# Side-chain changes in a minibinder against an SMI1/KNR4 family protein

The target was an SMI1/KNR4 family protein from Eubacteriales, possibly a single domain of it. Its site combined loops bearing aromatic and acidic side chains, neighbouring strands, and a helix with two adjacent methionines.

Target sequence: MNKEVLEQAQNLIMRVSMLDTKNIGRVATLDEIKSLQKDLDNRVPAWYIELISTIPLINLEFGFQEFEPEEGFDGISYLTWAEPDTIKEECIDAVPGCAVFDKGYICIASCSHSSGDPFFISIDEGYNPPVYRMDHNYGEDTEDILMMGKYKIAESLSNLFKNAFIE

Starting binder, 67 residues: GPDTEQFKGHSPEEVIAKFLNYIRFQIQYAIKSFEDDDENAEYNAYVAAAKIKPRAKIVEAFLEANS

Predicted starting complex, target first:
Amino acid sequence: MNKEVLEQAQNLIMRVSMLDTKNIGRVATLDEIKSLQKDLDNRVPAWYIELISTIPLINLEFGFQEFEPEEGFDGISYLTWAEPDTIKEECIDAVPGCAVFDKGYICIASCSHSSGDPFFISIDEGYNPPVYRMDHNYGEDTEDILMMGKYKIAESLSNLFKNAFIE
Amino acid sequence: GPDTEQFKGHSPEEVIAKFLNYIRFQIQYAIKSFEDDDENAEYNAYVAAAKIKPRAKIVEAFLEANS
Repeated sequence: MNKEVLEQAQNLIMRVSMLDTKNIGRVATLDEIKSLQKDLDNRVPAWYIELISTIPLINLEFGFQEFEPEEGFDGISYLTWAEPDTIKEECIDAVPGCAVFDKGYICIASCSHSSGDPFFISIDEGYNPPVYRMDHNYGEDTEDILMMGKYKIAESLSNLFKNAFIE
Repeated sequence: GPDTEQFKGHSPEEVIAKFLNYIRFQIQYAIKSFEDDDENAEYNAYVAAAKIKPRAKIVEAFLEANS
């Protein structure tokens, strides 16, 4: 597993533990991992399996500064880290994920505040990949989604964790 | 500058048409949120508008490079 990803994920969990909050995560179980990889044809990278199996990220909610703040809009987006059943649903059954699964995109989080847009990484972009928002409301055409319905929200996964807001 | 790699191999006309359609989908989603009395309708409208801005910048950069 990439050192920066591990360090920033551990730092995020440490920051959560310092707050008196009900917003806590969990690790994936062995049975969840087996079911996920069976249904996704073993496409989830081993380093990501290690991450969600050892760091209690699953179901953790955190914010990040996605947009420029404006009067009446703080520009902060919130995401909930995806549990294995959510990863499976978003990659196989739901738009946009099912349209881009064959292109190597794996869901890692869902949007917490009903925008409905899920968040993805590419299995082809290394061990500290960029993070993308993909529009759930832009149809199901793979080319359209990849051209216009995908947007990089963080230069790397470690950067996303580093800049996370915990409420 | 904006990363235009996602538009590689497409004509300016195709990119403009996709962008205009993208705007339509975001506006329709915001309107539907209000019509459905979604408790997050105002937030959804702000997010819809905010998503258009970075796409506009990428499209603008692409059009300038291919003019």

The binder met this site with an N-terminal loop and two helices. Every structure and outcome below came from computation, and no affinity was measured.

## Round 1: p.Val59Ser

Val59, in the binder's second helix, rested against target Met148. With p.Val59Ser, the binder was predicted to hold the target far less firmly. No reliable bound arrangement emerged. A small polar side chain probably could not replace valine's hydrophobic packing.

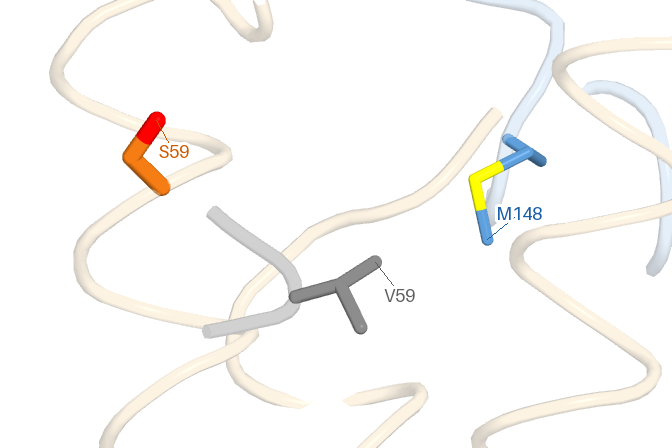
The p.Val59Ser variant laid onto the earlier pose beside Met148, with the old side chain gray, the new one orange and target residues blue. In every panel, a dashed line is a polar contact in that particular model; some don't hold up in repeat predictions, and the text doesn't count them.

## Round 2: p.Phe7Trp

Phe7, in the binder's N-terminal loop, lay against target Met147 and Met148. At first look, p.Phe7Trp seemed neutral for predicted binding. Tryptophan kept both contacts and hydrogen-bonded to the Met147 backbone, but binder Gln6 lost its bond to that backbone, perhaps cancelling the gain.

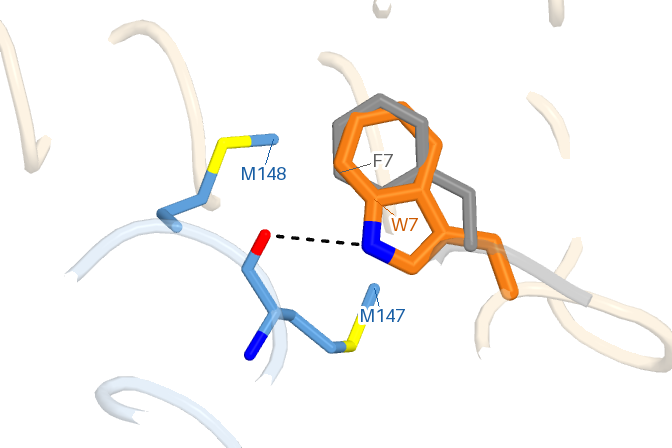
Close-up of p.Phe7Trp with target Met147 and Met148.

## Round 3: p.Val47Phe

Val47, in the binder's second helix, touched target Phe73. The p.Val47Phe variant, built from the running best, was predicted to bind neither more strongly nor more weakly. The ring also reached target Phe67, Ser115 and Arg133, so there was apparently room for bulk but little reward.

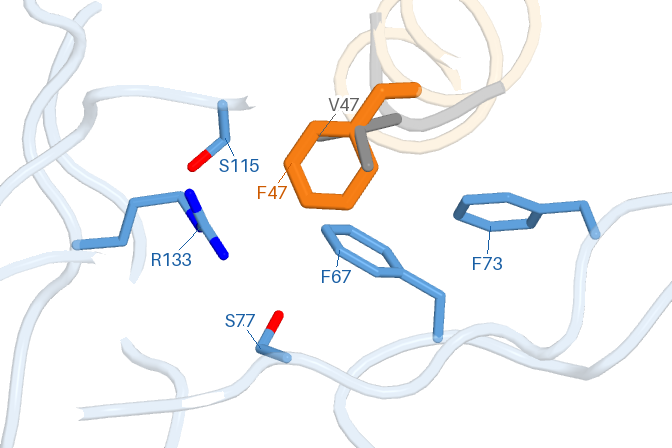
Close-up of p.Val47Phe with target Phe67, Phe73, Ser115 and Arg133.

## Round 4: p.Val59Trp

This mutation again replaced the binder's valine beside target Met148. Introducing p.Val59Trp lowered the predicted affinity. Tryptophan made no lasting contact with the target. Together with the serine result, this suggested that the position needed a compact shape as well as hydrophobicity.

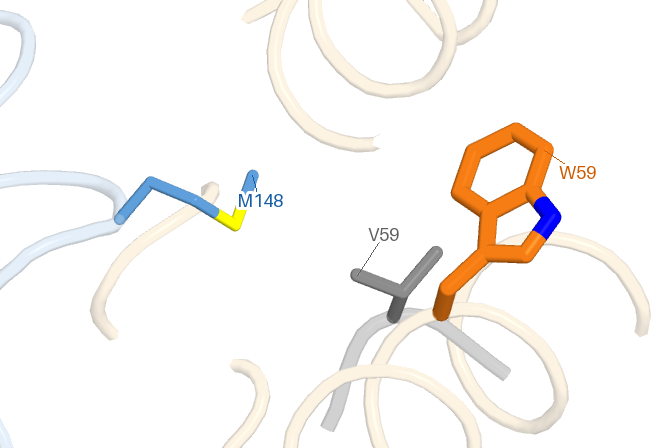
Close-up of p.Val59Trp with target Met148.

## Round 5: p.Tyr22Gln

Tyr22, in the binder's first helix, hydrogen-bonded to target Asp135 and lay against Asp135, Tyr138 and Met148. With p.Tyr22Gln, the modelled binder held the target less firmly. Glutamine still touched Tyr138 and bonded to target Tyr151, but left Asp135 and Met148, while binder Arg55 lost its salt bridge to Asp135. Tyrosine probably suited this spot by offering a broad ring and a hydroxyl together.

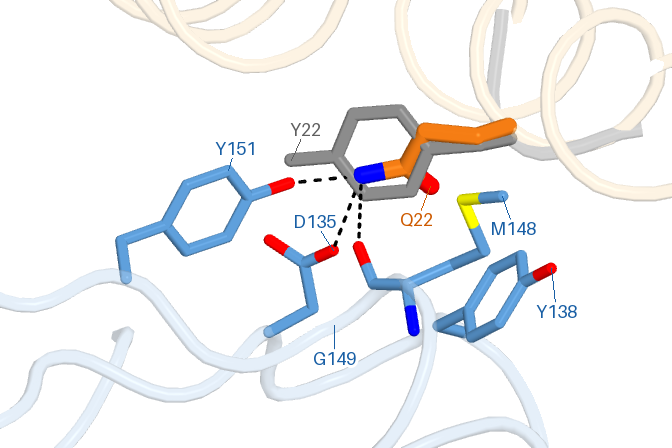
Close-up of p.Tyr22Gln with target Asp135, Tyr138, Met148 and Tyr151.

## Round 6: p.Asp38Glu

Asp38, in the loop between the binder's helices, had no persistent target contact. The p.Asp38Glu mutation appeared to leave predicted binding unchanged. Glutamate found no partner either, as might be expected when the same charge is kept outside the interface.

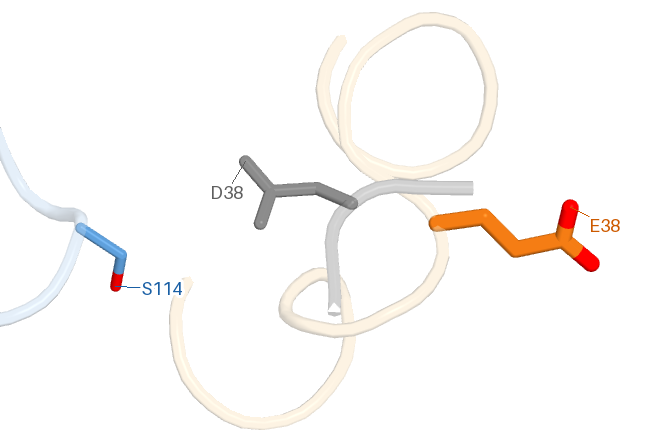
Close-up of p.Asp38Glu with target Ser114.

## Round 7: p.Tyr29Phe

Tyr29, in the binder's first helix, hydrogen-bonded to the backbone of target Ser114 and Ser115 and leaned on His136 and Asn137. The p.Tyr29Phe variant was computed to be about as strong a binder as the running best. Phenylalanine gave up the hydrogen bonds but lay against Ser115, His136 and Asn137, suggesting that the hydroxyl was dispensable.

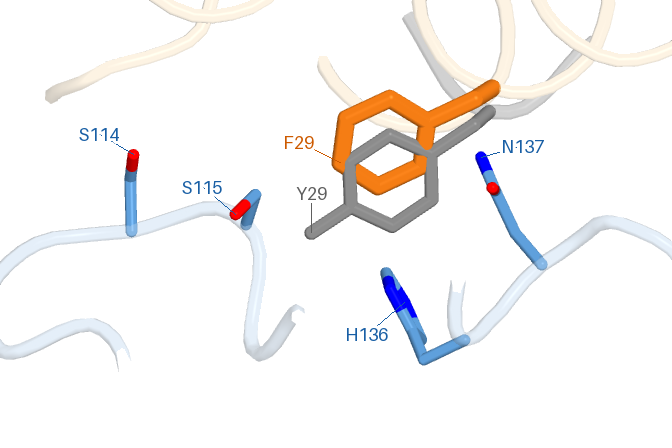
Close-up of p.Tyr29Phe with target Ser114, Ser115, His136 and Asn137.

## Round 8: p.Tyr46Arg

Tyr46, in the binder's second helix, covered target Gly72 and Phe73. Introducing p.Tyr46Arg kept the predicted affinity about level. Arginine retained Phe73, formed a salt bridge with target Glu70 and bonded to the Glu71 backbone. These polar gains may only have offset the lost ring packing.

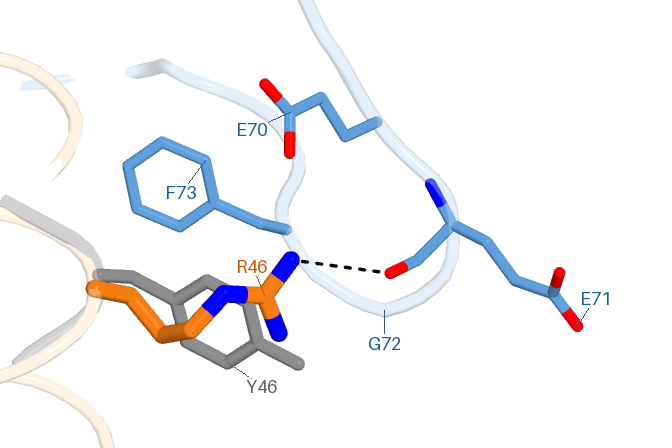
Close-up of p.Tyr46Arg with target Glu70, Glu71, Gly72 and Phe73.

## Round 9: p.Tyr43Gln

Tyr43, in the binder's second helix, touched target Phe73 and hydrogen-bonded to the backbone of target Ile76. With p.Tyr43Gln, the binder was predicted to hold the target more firmly, and this variant became the running best.

Glutamine kept Phe73 but lost the Ile76 bond. Elsewhere, binder Gln6 bonded to the backbone of target Lys150, binder Tyr29 bonded to target His136, and binder Val47 reached target Ser114. The slimmer side chain may have let the binder settle better, although its own contacts did not explain the gain.

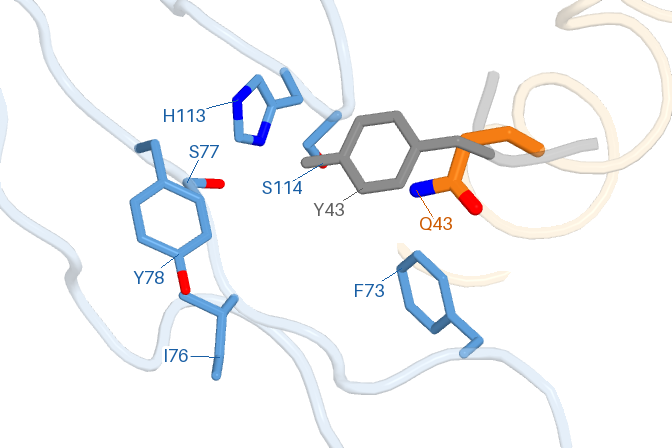
Close-up of p.Tyr43Gln with target Phe73, Ile76 and Ser114.

## Round 10: p.His10Asp

In the running best, which now carried Gln43, His10 of the binder's N-terminal loop touched target Met147. On inspection, p.His10Asp seemed to hurt predicted binding. Aspartate still reached Met147, but binder Val15 no longer did. A negative charge probably suited neither the methionine nor the nearby target Glu143 and Asp144.

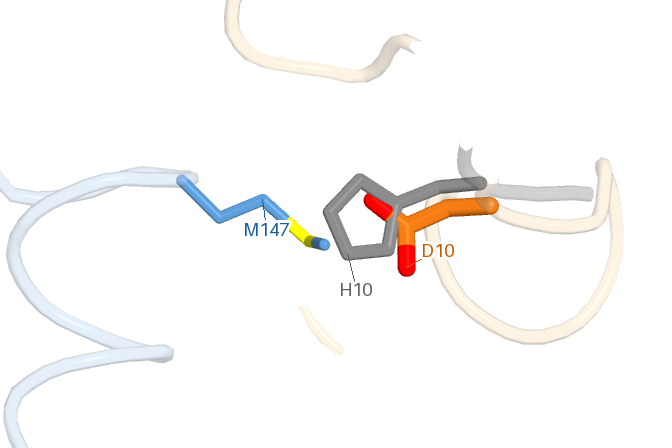
Close-up of p.His10Asp with target Met147.

## Round 11: p.Tyr46His

Binder Tyr46 now bonded to the backbone of target Glu71 as well as covering Gly72 and Phe73. The p.Tyr46His variant came out neither stronger nor weaker in predicted binding. Histidine kept only Phe73. Since tyrosine, arginine and histidine all shared that contact, the others appeared optional.

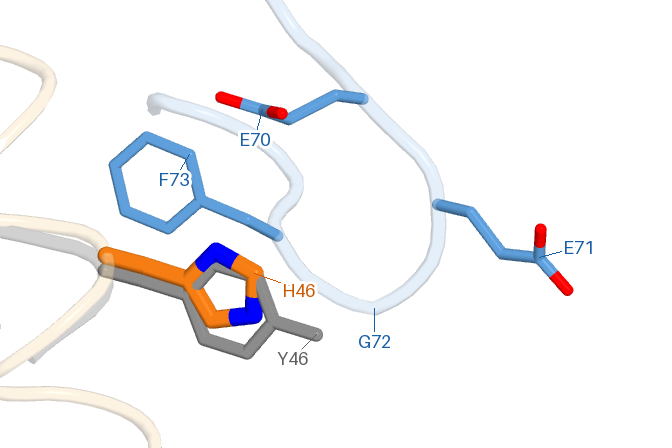
Close-up of p.Tyr46His with target Glu71, Gly72 and Phe73.

## Round 12: p.Lys51Tyr

Lys51, in the binder's second helix, formed salt bridges with target Asp117 and Asp135 and hydrogen-bonded to Asn137. It also lay against target Phe67 and the like-charged Arg133. Introducing p.Lys51Tyr lowered the predicted affinity sharply.

Tyrosine touched Phe67, Arg133 and Asp135 and hydrogen-bonded to Asp117 and Arg133, but the salt bridges were gone. A neutral ring probably could not stand in for a positive charge between the aspartates, even though it removed the repulsion from Arg133.

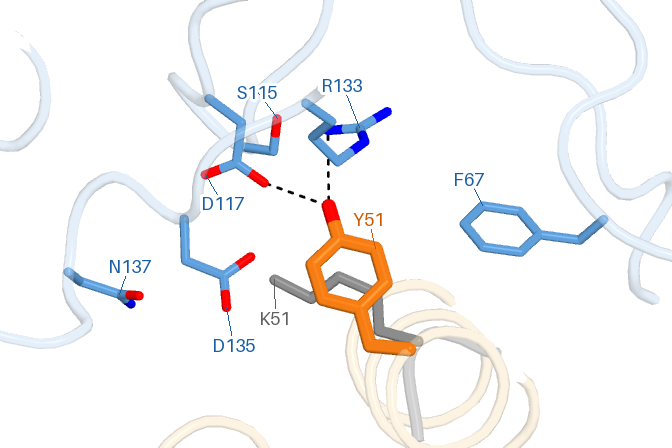
Close-up of p.Lys51Tyr with target Phe67, Asp117, Arg133, Asp135 and Asn137.

## Round 13: p.Val47Tyr

Binder Val47 by now touched target Phe73, Ser114 and Ser115. With p.Val47Tyr, the modelled binder held the target just as firmly. Tyrosine added target Phe67 and a bond to the Ile76 backbone, while binder Gln43 lost Phe73. As with phenylalanine, the larger ring seemed to fit without offering a net benefit.

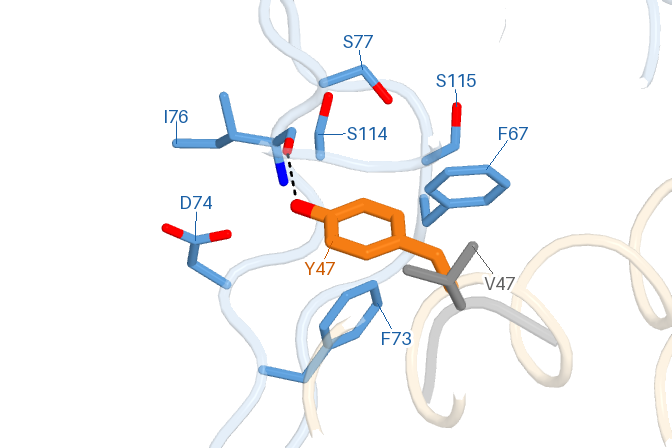
Close-up of p.Val47Tyr with target Phe67, Phe73, Ile76, Ser114 and Ser115.

## Round 14: p.Lys53Glu

Lys53, in the binder's second helix, formed a salt bridge with target Glu70. The p.Lys53Glu mutation looked harmful to predicted binding. Glutamate held no stable target contact. Reversing the charge removed the bridge and probably introduced repulsion from this acidic loop.

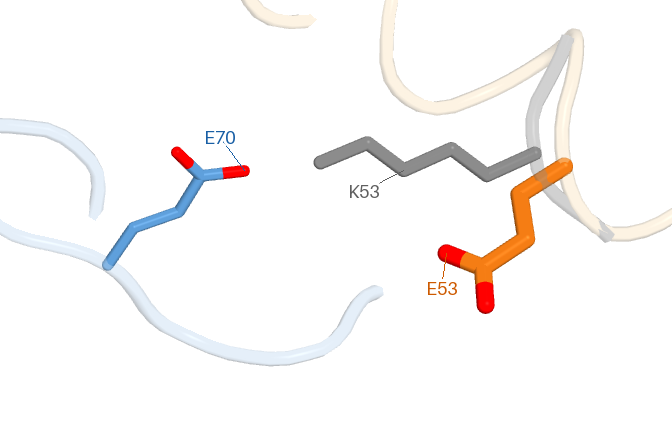
Close-up of p.Lys53Glu with target Glu70.

## Round 15: p.Val59Gln

Binder Val59 still sat against target Met148. Built from the running best, the p.Val59Gln variant was predicted to be a much weaker binder. As with serine, the complex could not be modelled reliably. Both polar replacements fared worse than tryptophan, which pointed to a compact nonpolar side chain, perhaps partly to support the binder's own fold.

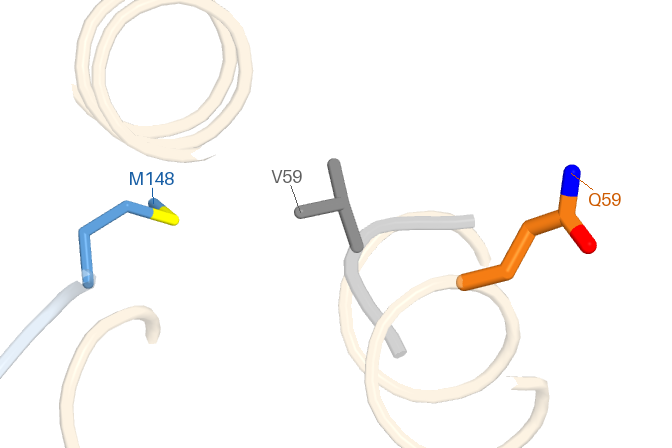
The p.Val59Gln variant laid onto the earlier pose beside target Met148.

## Round 16: p.Arg55Tyr

Arg55, in the binder's second helix, bonded to the backbone of target Met148 and Lys150 and lay against Met148 and Tyr151. Introducing p.Arg55Tyr reduced the computed affinity. Tyrosine kept all these contacts, so they did not explain the decline. The lost positive charge may have mattered, or the cost lay elsewhere, as binder Lys51 lost its bond to target Asn137.

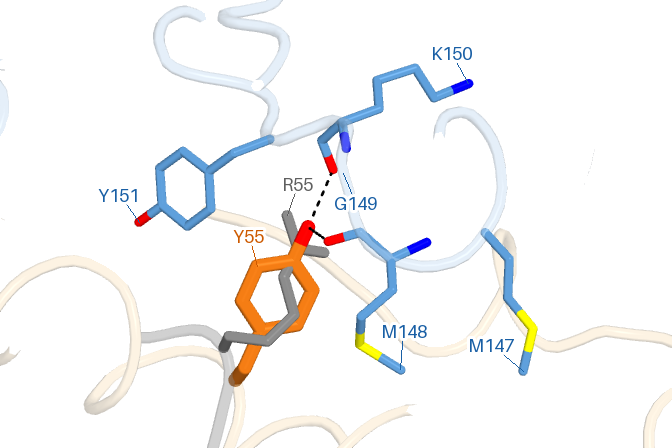
Close-up of p.Arg55Tyr with target Met148, Lys150 and Tyr151.

## Round 17: p.Lys18Arg

Lys18, in the binder's first helix, formed a salt bridge with target Asp144, touched Met147 and bonded through its backbone to Tyr138. With p.Lys18Arg, the predicted hold on the target was about as firm as before. Arginine kept these interactions and added a salt bridge to target Glu143. Either long, positive side chain apparently served.

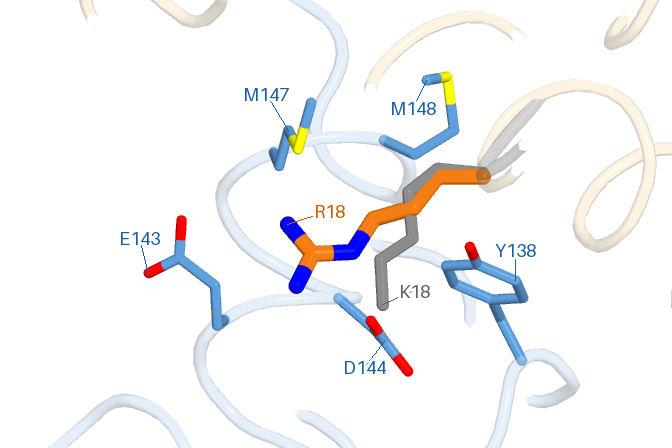
Close-up of p.Lys18Arg with target Tyr138, Glu143, Asp144 and Met147.

## Round 18: p.Ile58Met

Ile58, in the binder's second helix, rested on target Tyr151. The p.Ile58Met mutation seemed to make little difference to predicted binding. Methionine met the same ring, suggesting that this contact accepted either a branched or a flexible hydrophobic side chain.

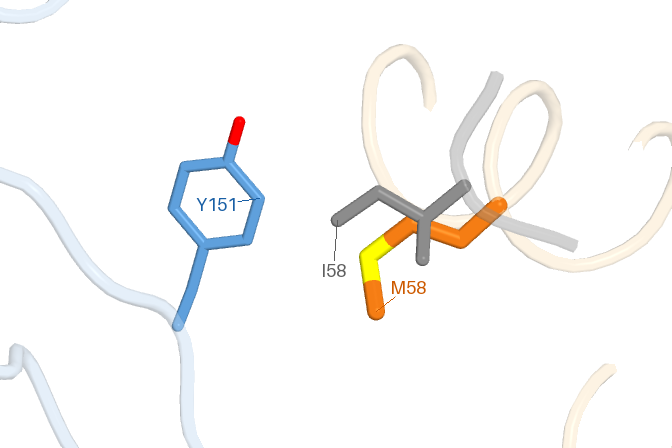
Close-up of p.Ile58Met with target Tyr151.

## Round 19: p.Pro54Arg

Pro54, in the binder's second helix, touched target Tyr151. The p.Pro54Arg variant was predicted to be the stronger binder and became the running best.

Arginine kept Tyr151, reached target Phe67 and formed a salt bridge with Glu66, despite lying near the positive Arg133. Binder Gln26 also gained a bond to target Asp135, while binder Asp3 lost a salt bridge to target Lys152. Arginine's reach and charge probably suited this mix of rings and an acid, and removing proline may also have steadied the helix.

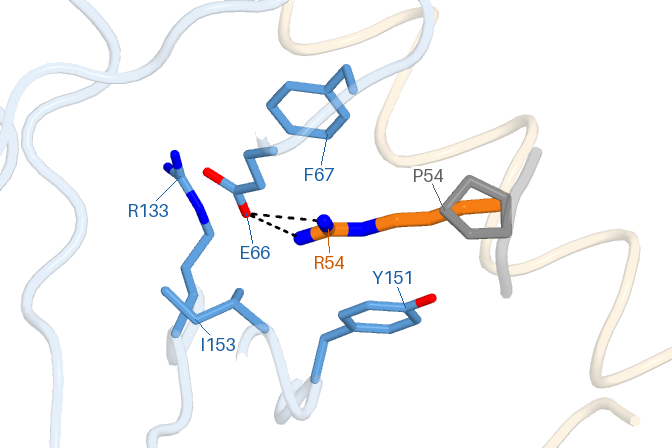
Close-up of p.Pro54Arg with target Glu66, Phe67, Arg133 and Tyr151.

## The resulting design

The best design overall carried p.Tyr43Gln and p.Pro54Arg. It was predicted to bind far better than the starting design, and its interface was modelled with confidence.

Final binder sequence: GPDTEQFKGHSPEEVIAKFLNYIRFQIQYAIKSFEDDDENAEQNAYVAAAKIKRRAKIVEAFLEANS

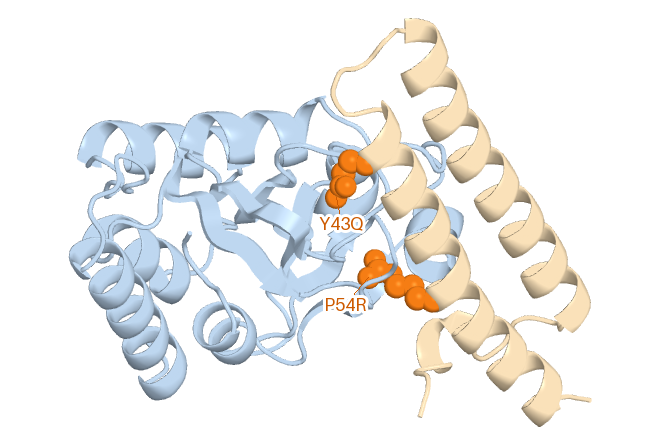
The whole final complex, with the target pale blue, the binder pale orange and the changed side chains Gln43 and Arg54 as orange spheres.

## What this target wanted from a binder

The predictions favored positive side chains facing the target's acids: binder Lys51 at Asp117 and Asp135 above all, Lys53 at Glu70, Arg54 at Glu66, and lysine or arginine at position 18 beside Asp144. They also preferred arginine to tyrosine at binder position 55.

Around target Met147 and Met148, they favored Tyr22, which also bonded to Asp135, and accepted phenylalanine or tryptophan at binder position 7. Compact, nonpolar Val59 was preferred to every replacement tried, although it no longer showed a steady target contact in the final model. Near target Phe73, glutamine did better than tyrosine at binder position 43. Binder positions 29, 38, 46, 47 and 58 tolerated the changes tried, and extra contacts alone did not ensure a predicted gain.

The predictions argued against acids at binder positions 10 and 53, glutamine at 22, tyrosine in place of the positive charge at 51 or 55, and polar or bulky side chains at 59.